Mutations in a helical minibinder against a STAS/SEC14 domain

The binder covered a surface where a helix, several strands and the surrounding loops meet on a STAS/SEC14 domain-containing protein from Cytophagales. Methionine, valine and leucine side chains lay there among polar and charged groups. All structures and effects on binding were computed from a predicted interface, not measured.

Target sequence: MSAALQDIVDLSFRDDLGLLFSRWLRQVDDAEVRQGYEASLALAAPRRARYWLLDMRRRGMVSTAATRWVMEAFLPRLVATLSGHVYLAYLISPAHESELPSVVSNAPPADDRCRVQVFTDEPSAMQWLAHNRQLNLPHAQSTPTTTGT

Starting binder, 65 residues in two helices: DDDDDDDDEEELEKFFQKMDNIMEKFNKKKGSLSEEEYEEAGGAINALFIKYYLYWRRKKKKKKQ

Predicted structure:
Amino acid sequence: MSAALQDIVDLSFRDDLGLLFSRWLRQVDDAEVRQGYEASLALAAPRRARYWLLDMRRRGMVSTAATRWVMEAFLPRLVATLSGHVYLAYLISPAHESELPSVVSNAPPADDRCRVQVFTDEPSAMQWLAHNRQLNLPHAQSTPTTTGT
Amino acid sequence: DDDDDDDDEEELEKFFQKMDNIMEKFNKKKGSLSEEEYEEAGGAINALFIKYYLYWRRKKKKKKQ
């Protein structure tokens, strides 16, 4: 269902890369933000997709309440559902990177299981996700998963 | 359990108040921005708020342990 959802966010998963792509297509309202995040999780959960690129360059701004819902309700449930460290790469337009104060970036978190980074170009975002995925593979057991793919 | 929680709650409210102020200031510019400029800036603002919130939450979690 959800022809309206397909107009909001373009979702895909690259099996070979282990990456989920959540590409927002237009300005949305608060309910549509929730719908898009829920749909992204619905795609991720059966695939255990812990590495997401979220293209925010066309999404527009939603309210403090919707953003707070993402922070306080959605992200904790995302982490619990995927059972592991989750990496979200937000892709934004370069023109606005300096609109907020640059916050101190990073002591590495001791047990922070959700890591968010912001990028102004897609290759850098993809490289960050691929690099962290490679670091988290327990061993180079590259059994090709040609099943279902 | 109510020791630092009242101070943390006050800090959290200040964070969301700052977020509201930034968003309100940006919305006053809406009439002077193209739709593309508004869409791009809005997505960036929301994404940066999420990053900053997680950094703040991690810092508070470490303090309690």

Each mutant was made from and compared with the parent, the best design up to that point.

Mutant 1 combined Tyr38Phe and Gly42Gln in helix 2. Tyr38 had rested on target Gln27, and Gly42 had grazed target Gly60 and Met61. When both went into the binder, predicted affinity fell sharply. No reliable bound structure emerged. Glutamine may have crowded the target loop, though its effect was not isolated.

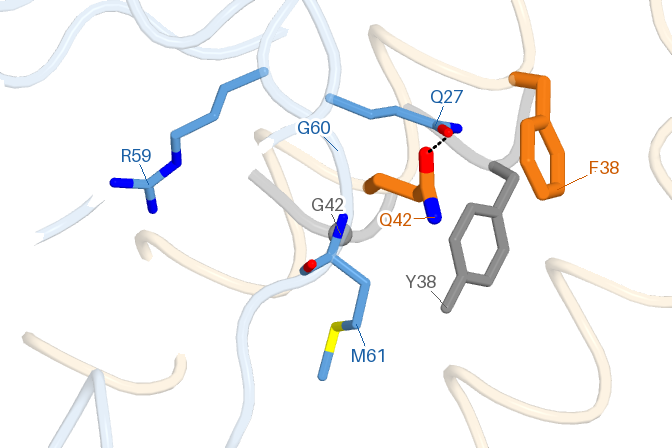
Gly42Gln and Tyr38Phe, with old side chains gray and new ones orange, beside target Gln27, Arg59, Gly60 and Met61 in blue. The close-ups each come from a single predicted structure, whose polar contacts are dashed; only those that persist from model to model count as bonds in the text.

Mutant 2 paired Gly42Thr, beside that same loop, with Lys61His, late in helix 2, where lysine had no steady target partner. Its computed affinity was far lower than the parent's, and its placement on the target was uncertain. Both mutants replacing Gly42 had fared badly, suggesting little room there, although each carried a second mutation.

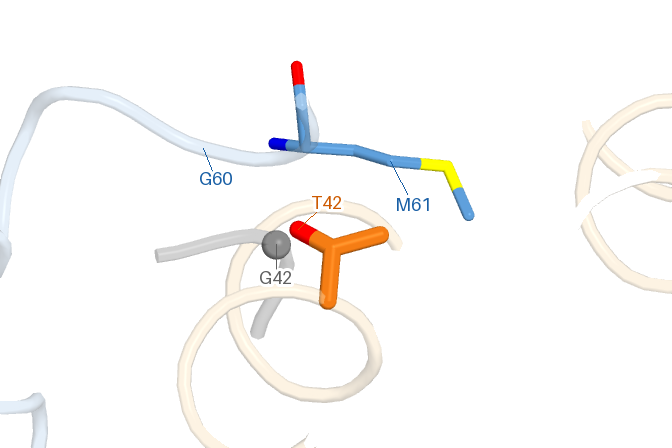
Gly42Thr beside target Gly60 and Met61.

Mutant 3 was Asn46Val in helix 2. The asparagine had touched target Met61 and hydrogen-bonded to Arg59, Thr67 and the Val62 backbone. Once valine was introduced, the modelled interaction stayed about the same. Valine only brushed these residues, while binder Met23 gained contact with target Thr67 and binder Tyr38 with target Met61, perhaps compensating. The parent was kept.

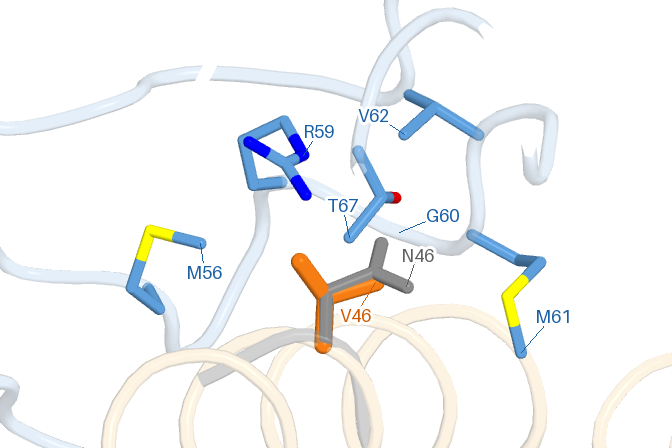
Asn46Val among target Arg59, Met61, Val62 and Thr67.

Mutant 4 carried Ile50Ala and Tyr53Trp in helix 2. Both original residues had touched target Met71, and Ile50 also met target Tyr90 and Val116. With the pair in place, predicted affinity fell. The complex could not be modelled confidently. Alanine may have left a hydrophobic gap, or tryptophan may have been too bulky.

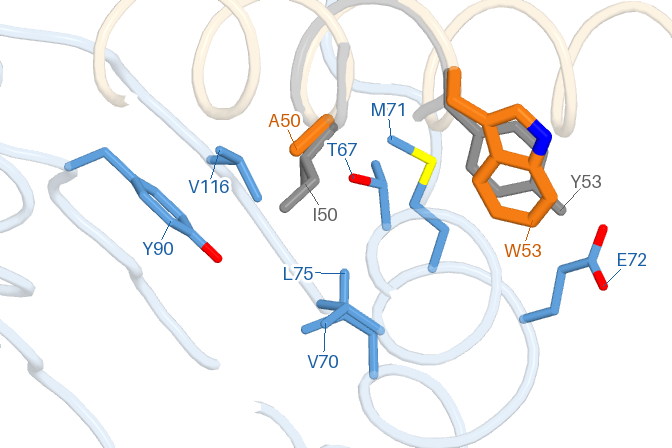
Ile50Ala and Tyr53Trp near target Met71, Leu75, Tyr90 and Val116.

Mutant 5 changed helix 1 with Phe16Tyr and Met23Leu. Phe16 had lain against target Thr64, Arg68 and Met71, and Met23 against target Met61, Ser63 and Thr64. Expected affinity was similar to that of the parent, which stayed. Tyrosine traded target Thr64 for a hydrogen bond to Glu72, and leucine lost target Ser63. Gains and losses may have balanced.

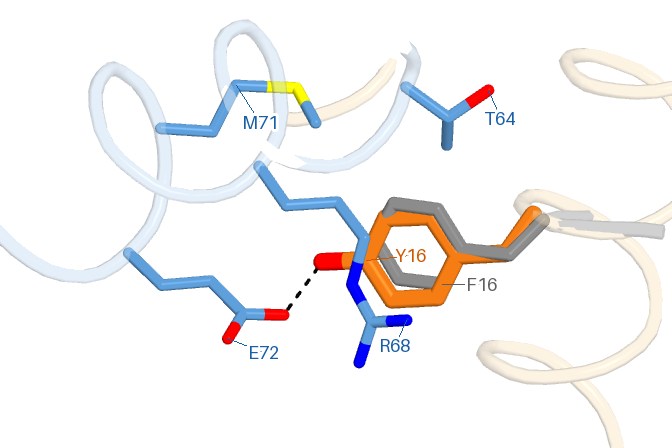
Phe16Tyr with target Thr64, Arg68, Met71 and Glu72.

Mutant 6 joined Ala41Thr and Asn46Asp in helix 2. Ala41 had touched target His96, and Asn46 had bonded to target Arg59, Val62 and Thr67. Once both were introduced, the computed interaction was little changed, and neither was kept. Threonine still met His96, while aspartate formed a salt bridge with Arg59 and retained the Thr67 bond. The charge pair may have offset the lost backbone bond, for which aspartate lacks a donor.

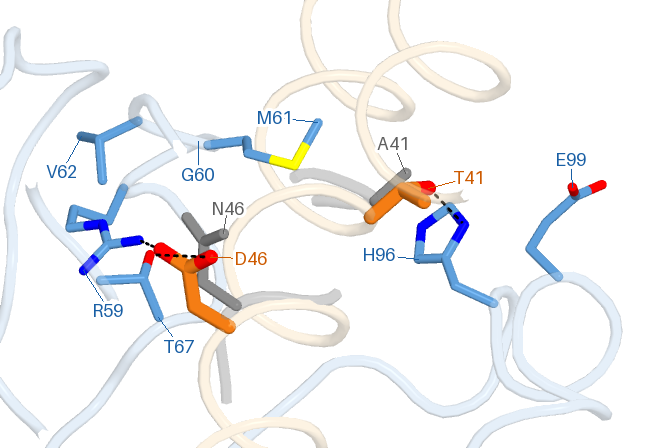
Asn46Asp and Ala41Thr near target Arg59, Thr67 and His96.

Mutant 7 was Arg58Ala, late in helix 2, where arginine had leaned on target Pro109. When alanine went in, predicted affinity rose substantially. Alanine itself only grazed target Ala110, but binder Leu48, Phe49 and Tyr52 gained contacts with target Ser105, Val104 and Ala107, respectively. Removing the long, charged side chain probably let this stretch of the target settle against the helix. This mutant became the parent.

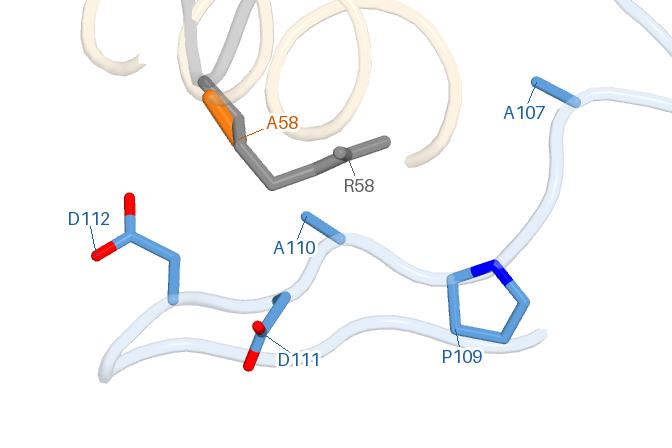
Arg58Ala beside target Ala107, Pro109, Ala110 and Asp112.

Mutant 8 combined Gly43Ser and Lys51Met in helix 2. Gly43 had shared a backbone hydrogen bond with target Gly60. Lys51 had lain along target Val116 and Val118, bonding to Gln117 and the Ala107 backbone. Modelled affinity was close to that of the parent, which was retained. Serine bonded to the Gly60 backbone, and methionine kept the strand packing without lysine's hydrogen bonds, suggesting that those bonds were dispensable in this pairing.

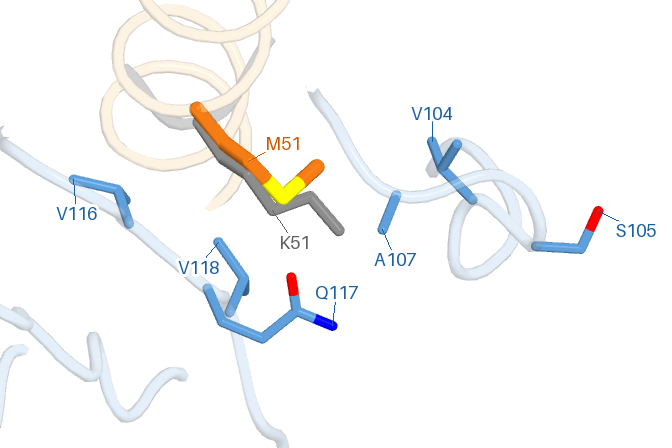
Lys51Met against target Ala107, Val116, Gln117 and Val118.

Mutant 9 carried Met19Ile in helix 1 and Tyr52Trp in helix 2. Met19 had contacted target Thr64, Thr67 and Met71, and Tyr52 target Val103, Val104 and Ala107. Once they were introduced, the predicted interaction persisted much as before, and the parent stayed. Isoleucine made only glancing contact and tryptophan kept just Val104. The thinner packing did not explain the even result.

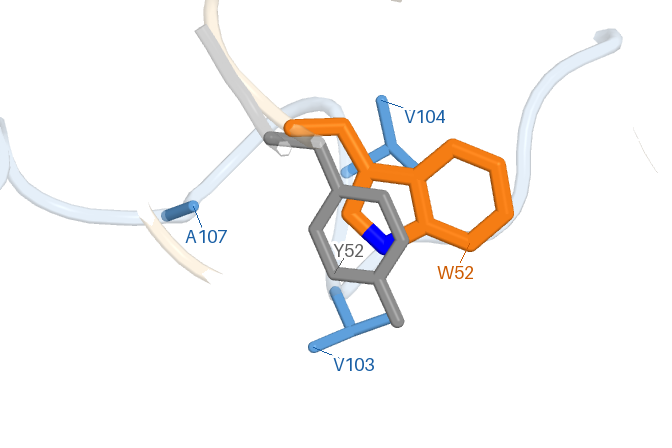
Tyr52Trp near target Val103, Val104 and Ala107.

Mutant 10 paired Glu40Asp and Tyr55Phe in helix 2. Glu40 had touched target Ser93, and Tyr55 target Ala107 and Pro108. When both were put in, computed affinity dropped steeply. Aspartate still reached Ser93, but phenylalanine only skimmed Ala107, and binder Leu48, Phe49 and Lys51 lost contacts along target residues 104 to 107. The tyrosine hydroxyl may have helped seat that stretch, though aspartate could also have contributed to the drop.

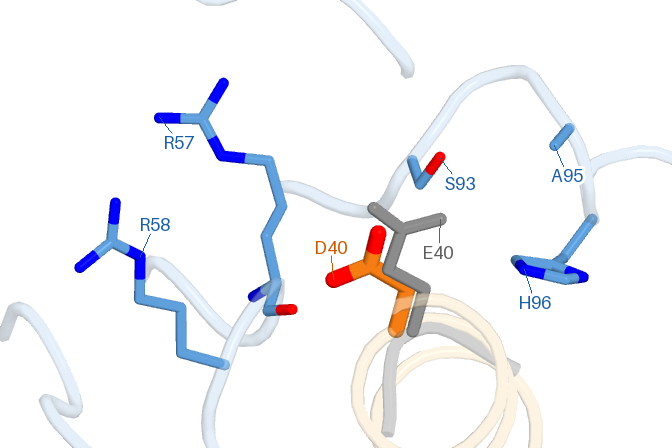
Glu40Asp near target Arg57, Arg58, Ser93 and His96.

Mutant 11 was Lys59Arg, at a helix 2 position with no lasting target contact. Its predicted affinity was lower than the parent's. Arginine found no steady partner either, and binder Leu48 lost target Ser105. The contacts offered no clear cause.

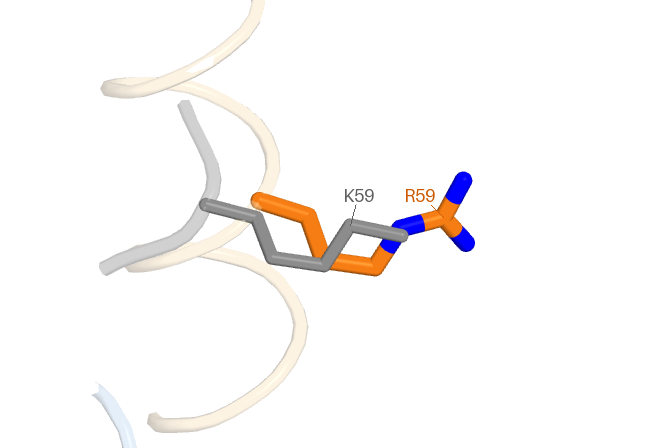
Lys59Arg, with no target residue close enough to draw.

Mutant 12 was Leu48Thr, midway along helix 2, where leucine had nestled against target Leu100, Ser105 and Val118. Once threonine was introduced, the modelled interaction weakened greatly. Threonine touched target Val104 instead, and binder Ile45 lost target Leu100. The short, polar side chain probably could not span the hydrophobic space between loop and strand, and new contacts from binder Glu40 and Ala58 did not make up for it.

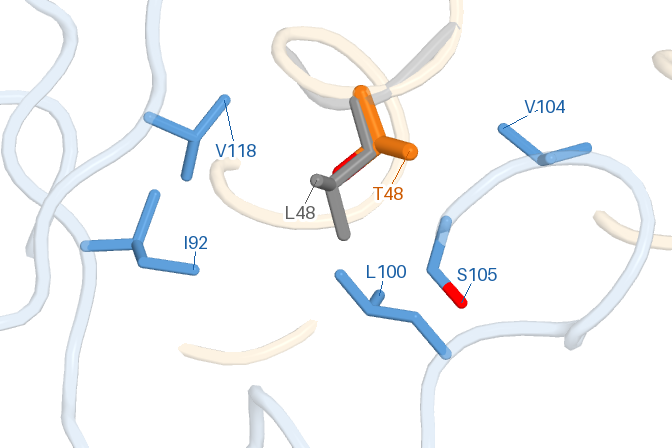
Leu48Thr among target Leu100, Val104, Ser105 and Val118.

Mutant 13 combined Phe15His in helix 1 with Glu39Gln in helix 2. Phe15 had rested on target Met71, and Glu39 had made a backbone hydrogen bond with target Gly60. With both in the binder, expected affinity fell. Histidine had no steady contact, whereas glutamine kept the bond and added packing against target Gln27 and Gly60. Lost cover over Met71 seemed the likelier cause, but was not tested alone.

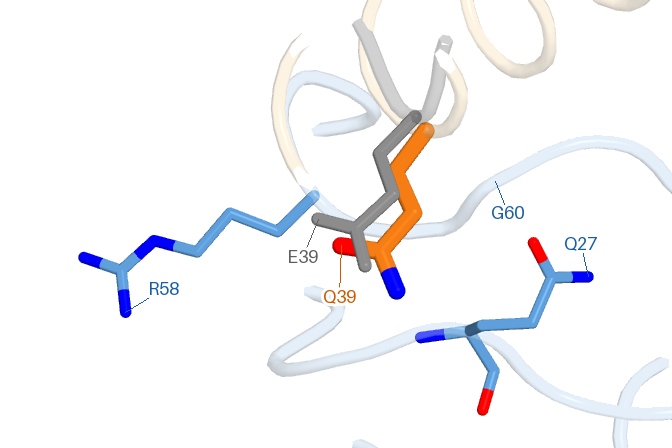
Glu39Gln beside target Gln27, Arg58 and Gly60.

Mutant 14 carried Ala41Tyr and Leu54Ile in helix 2. Ala41 had met target His96, and Leu54 target Leu75 and Val116. Computed affinity was below the parent's. Tyrosine added target Glu99 and isoleucine added target Asp112 and Cys114, while binder Tyr52 lost target Val103. Extra bulk or altered branching may have shifted the helix despite the added contacts.

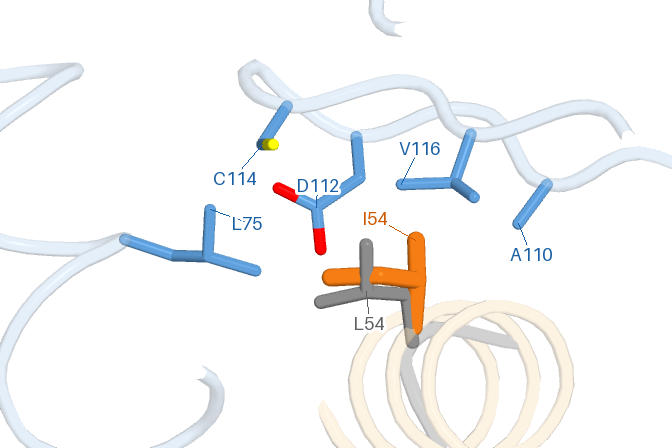
Leu54Ile near target Leu75, Asp112, Cys114 and Val116.

Mutant 15 joined Met23Gln in helix 1 and Glu39Ile in helix 2. Met23 had touched target Met61, Ser63 and Thr64, and Glu39 had bonded through its backbone to target Gly60. Once both were introduced, the predicted interaction strengthened. Glutamine stayed on Met61 and hydrogen-bonded to the target Val62 backbone, isoleucine lay against target Gln27 and Arg58, and binder Glu40 gained a bond to target Ser93. Either the polar bonds or the new packing could have helped. This mutant, which retained Arg58Ala, became the parent.

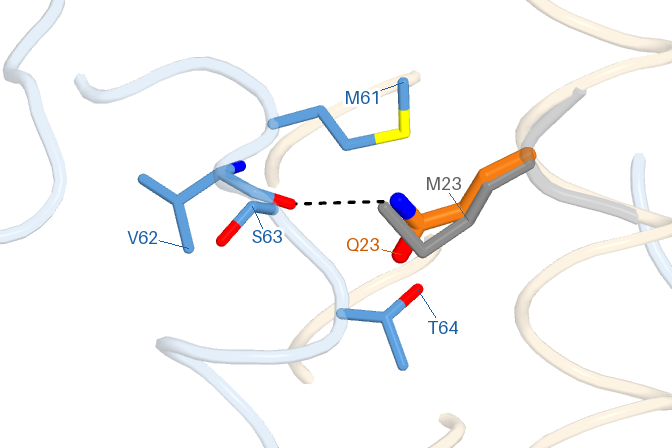
Met23Gln with target Met61, Val62, Ser63 and Thr64.

Mutant 16 was Tyr52Gln in helix 2, replacing a ring that had covered target Val103, Val104 and Ala107. When glutamine went in, modelled affinity roughly held, and the parent stayed. Like tryptophan earlier, it kept only Val104, suggesting that tyrosine's wider reach added little.

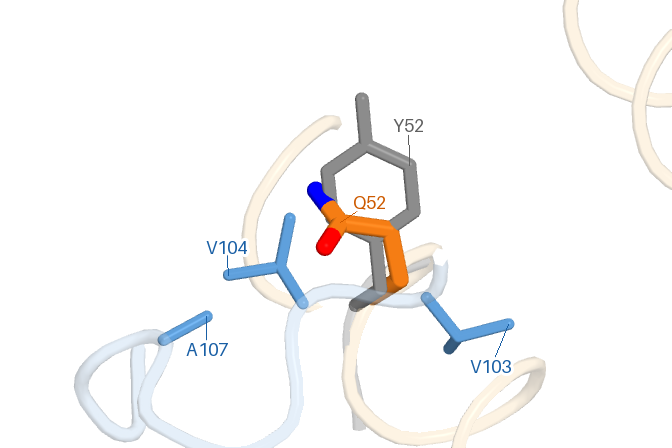
Tyr52Gln near target Val103, Val104 and Ala107.

Mutant 17 paired Gly43Ser and Tyr55Gln in helix 2. Gly43 had lightly touched target Met56, Gly60, Met61 and Ile92, and Tyr55 had rested on target Ala107 and Pro108. Predicted affinity was lower than the parent's. Serine bonded to the Met56 and Gly60 backbones, while glutamine only brushed target Ser105, Ala107 and Pro109. Since Gly43Ser had appeared in a neutral mutant, losing the tyrosine was the more plausible cause.

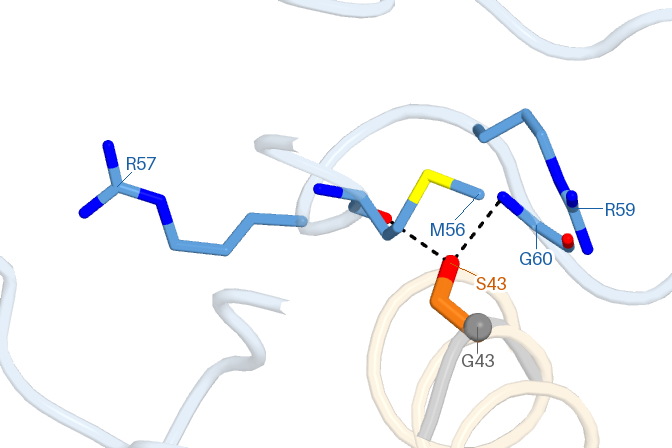
Gly43Ser beside target Met56, Arg57, Arg59 and Gly60.

The best design overall was mutant 15, carrying Met23Gln, Glu39Ile and Arg58Ala. Its interface was confidently modelled, and its predicted binding was far better than that of the starting binder.

Final sequence: DDDDDDDDEEELEKFFQKMDNIQEKFNKKKGSLSEEEYIEAGGAINALFIKYYLYWRAKKKKKKQ

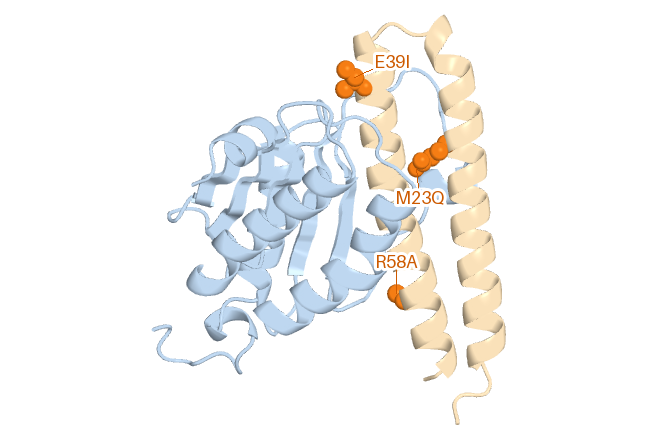
The final complex, with the target pale blue, the binder pale orange and the side chains changed by Met23Gln, Glu39Ile and Arg58Ala as orange spheres.

The predictions favored a hydrophobic core: binder Leu48 against target Leu100 and Val118, binder Ile50 against target Met71, Tyr90 and Val116, and binder Phe15, Phe16 and Met19 around target Met71. They also favored a small side chain at binder position 58, beside the target's proline-rich loop, and tyrosine at 55 against target Ala107 and Pro108. Near the target loop around Gly60, they preferred binder Gln23 and Ile39 together, with glycine retained at 42. Of these preferences, only Leu48 and Ala58 rested on single mutations. Binder positions 46 and 52 accepted quite different side chains.

The predictions argued against a short polar residue at binder position 48, arginine at 58 or 59 and, less certainly, a larger residue at 42 or the replacement of Phe15, Ile50 or Tyr55. Extra contacts alone did not reliably improve predicted binding. Keeping the core filled while leaving the target's loops room appeared to matter more.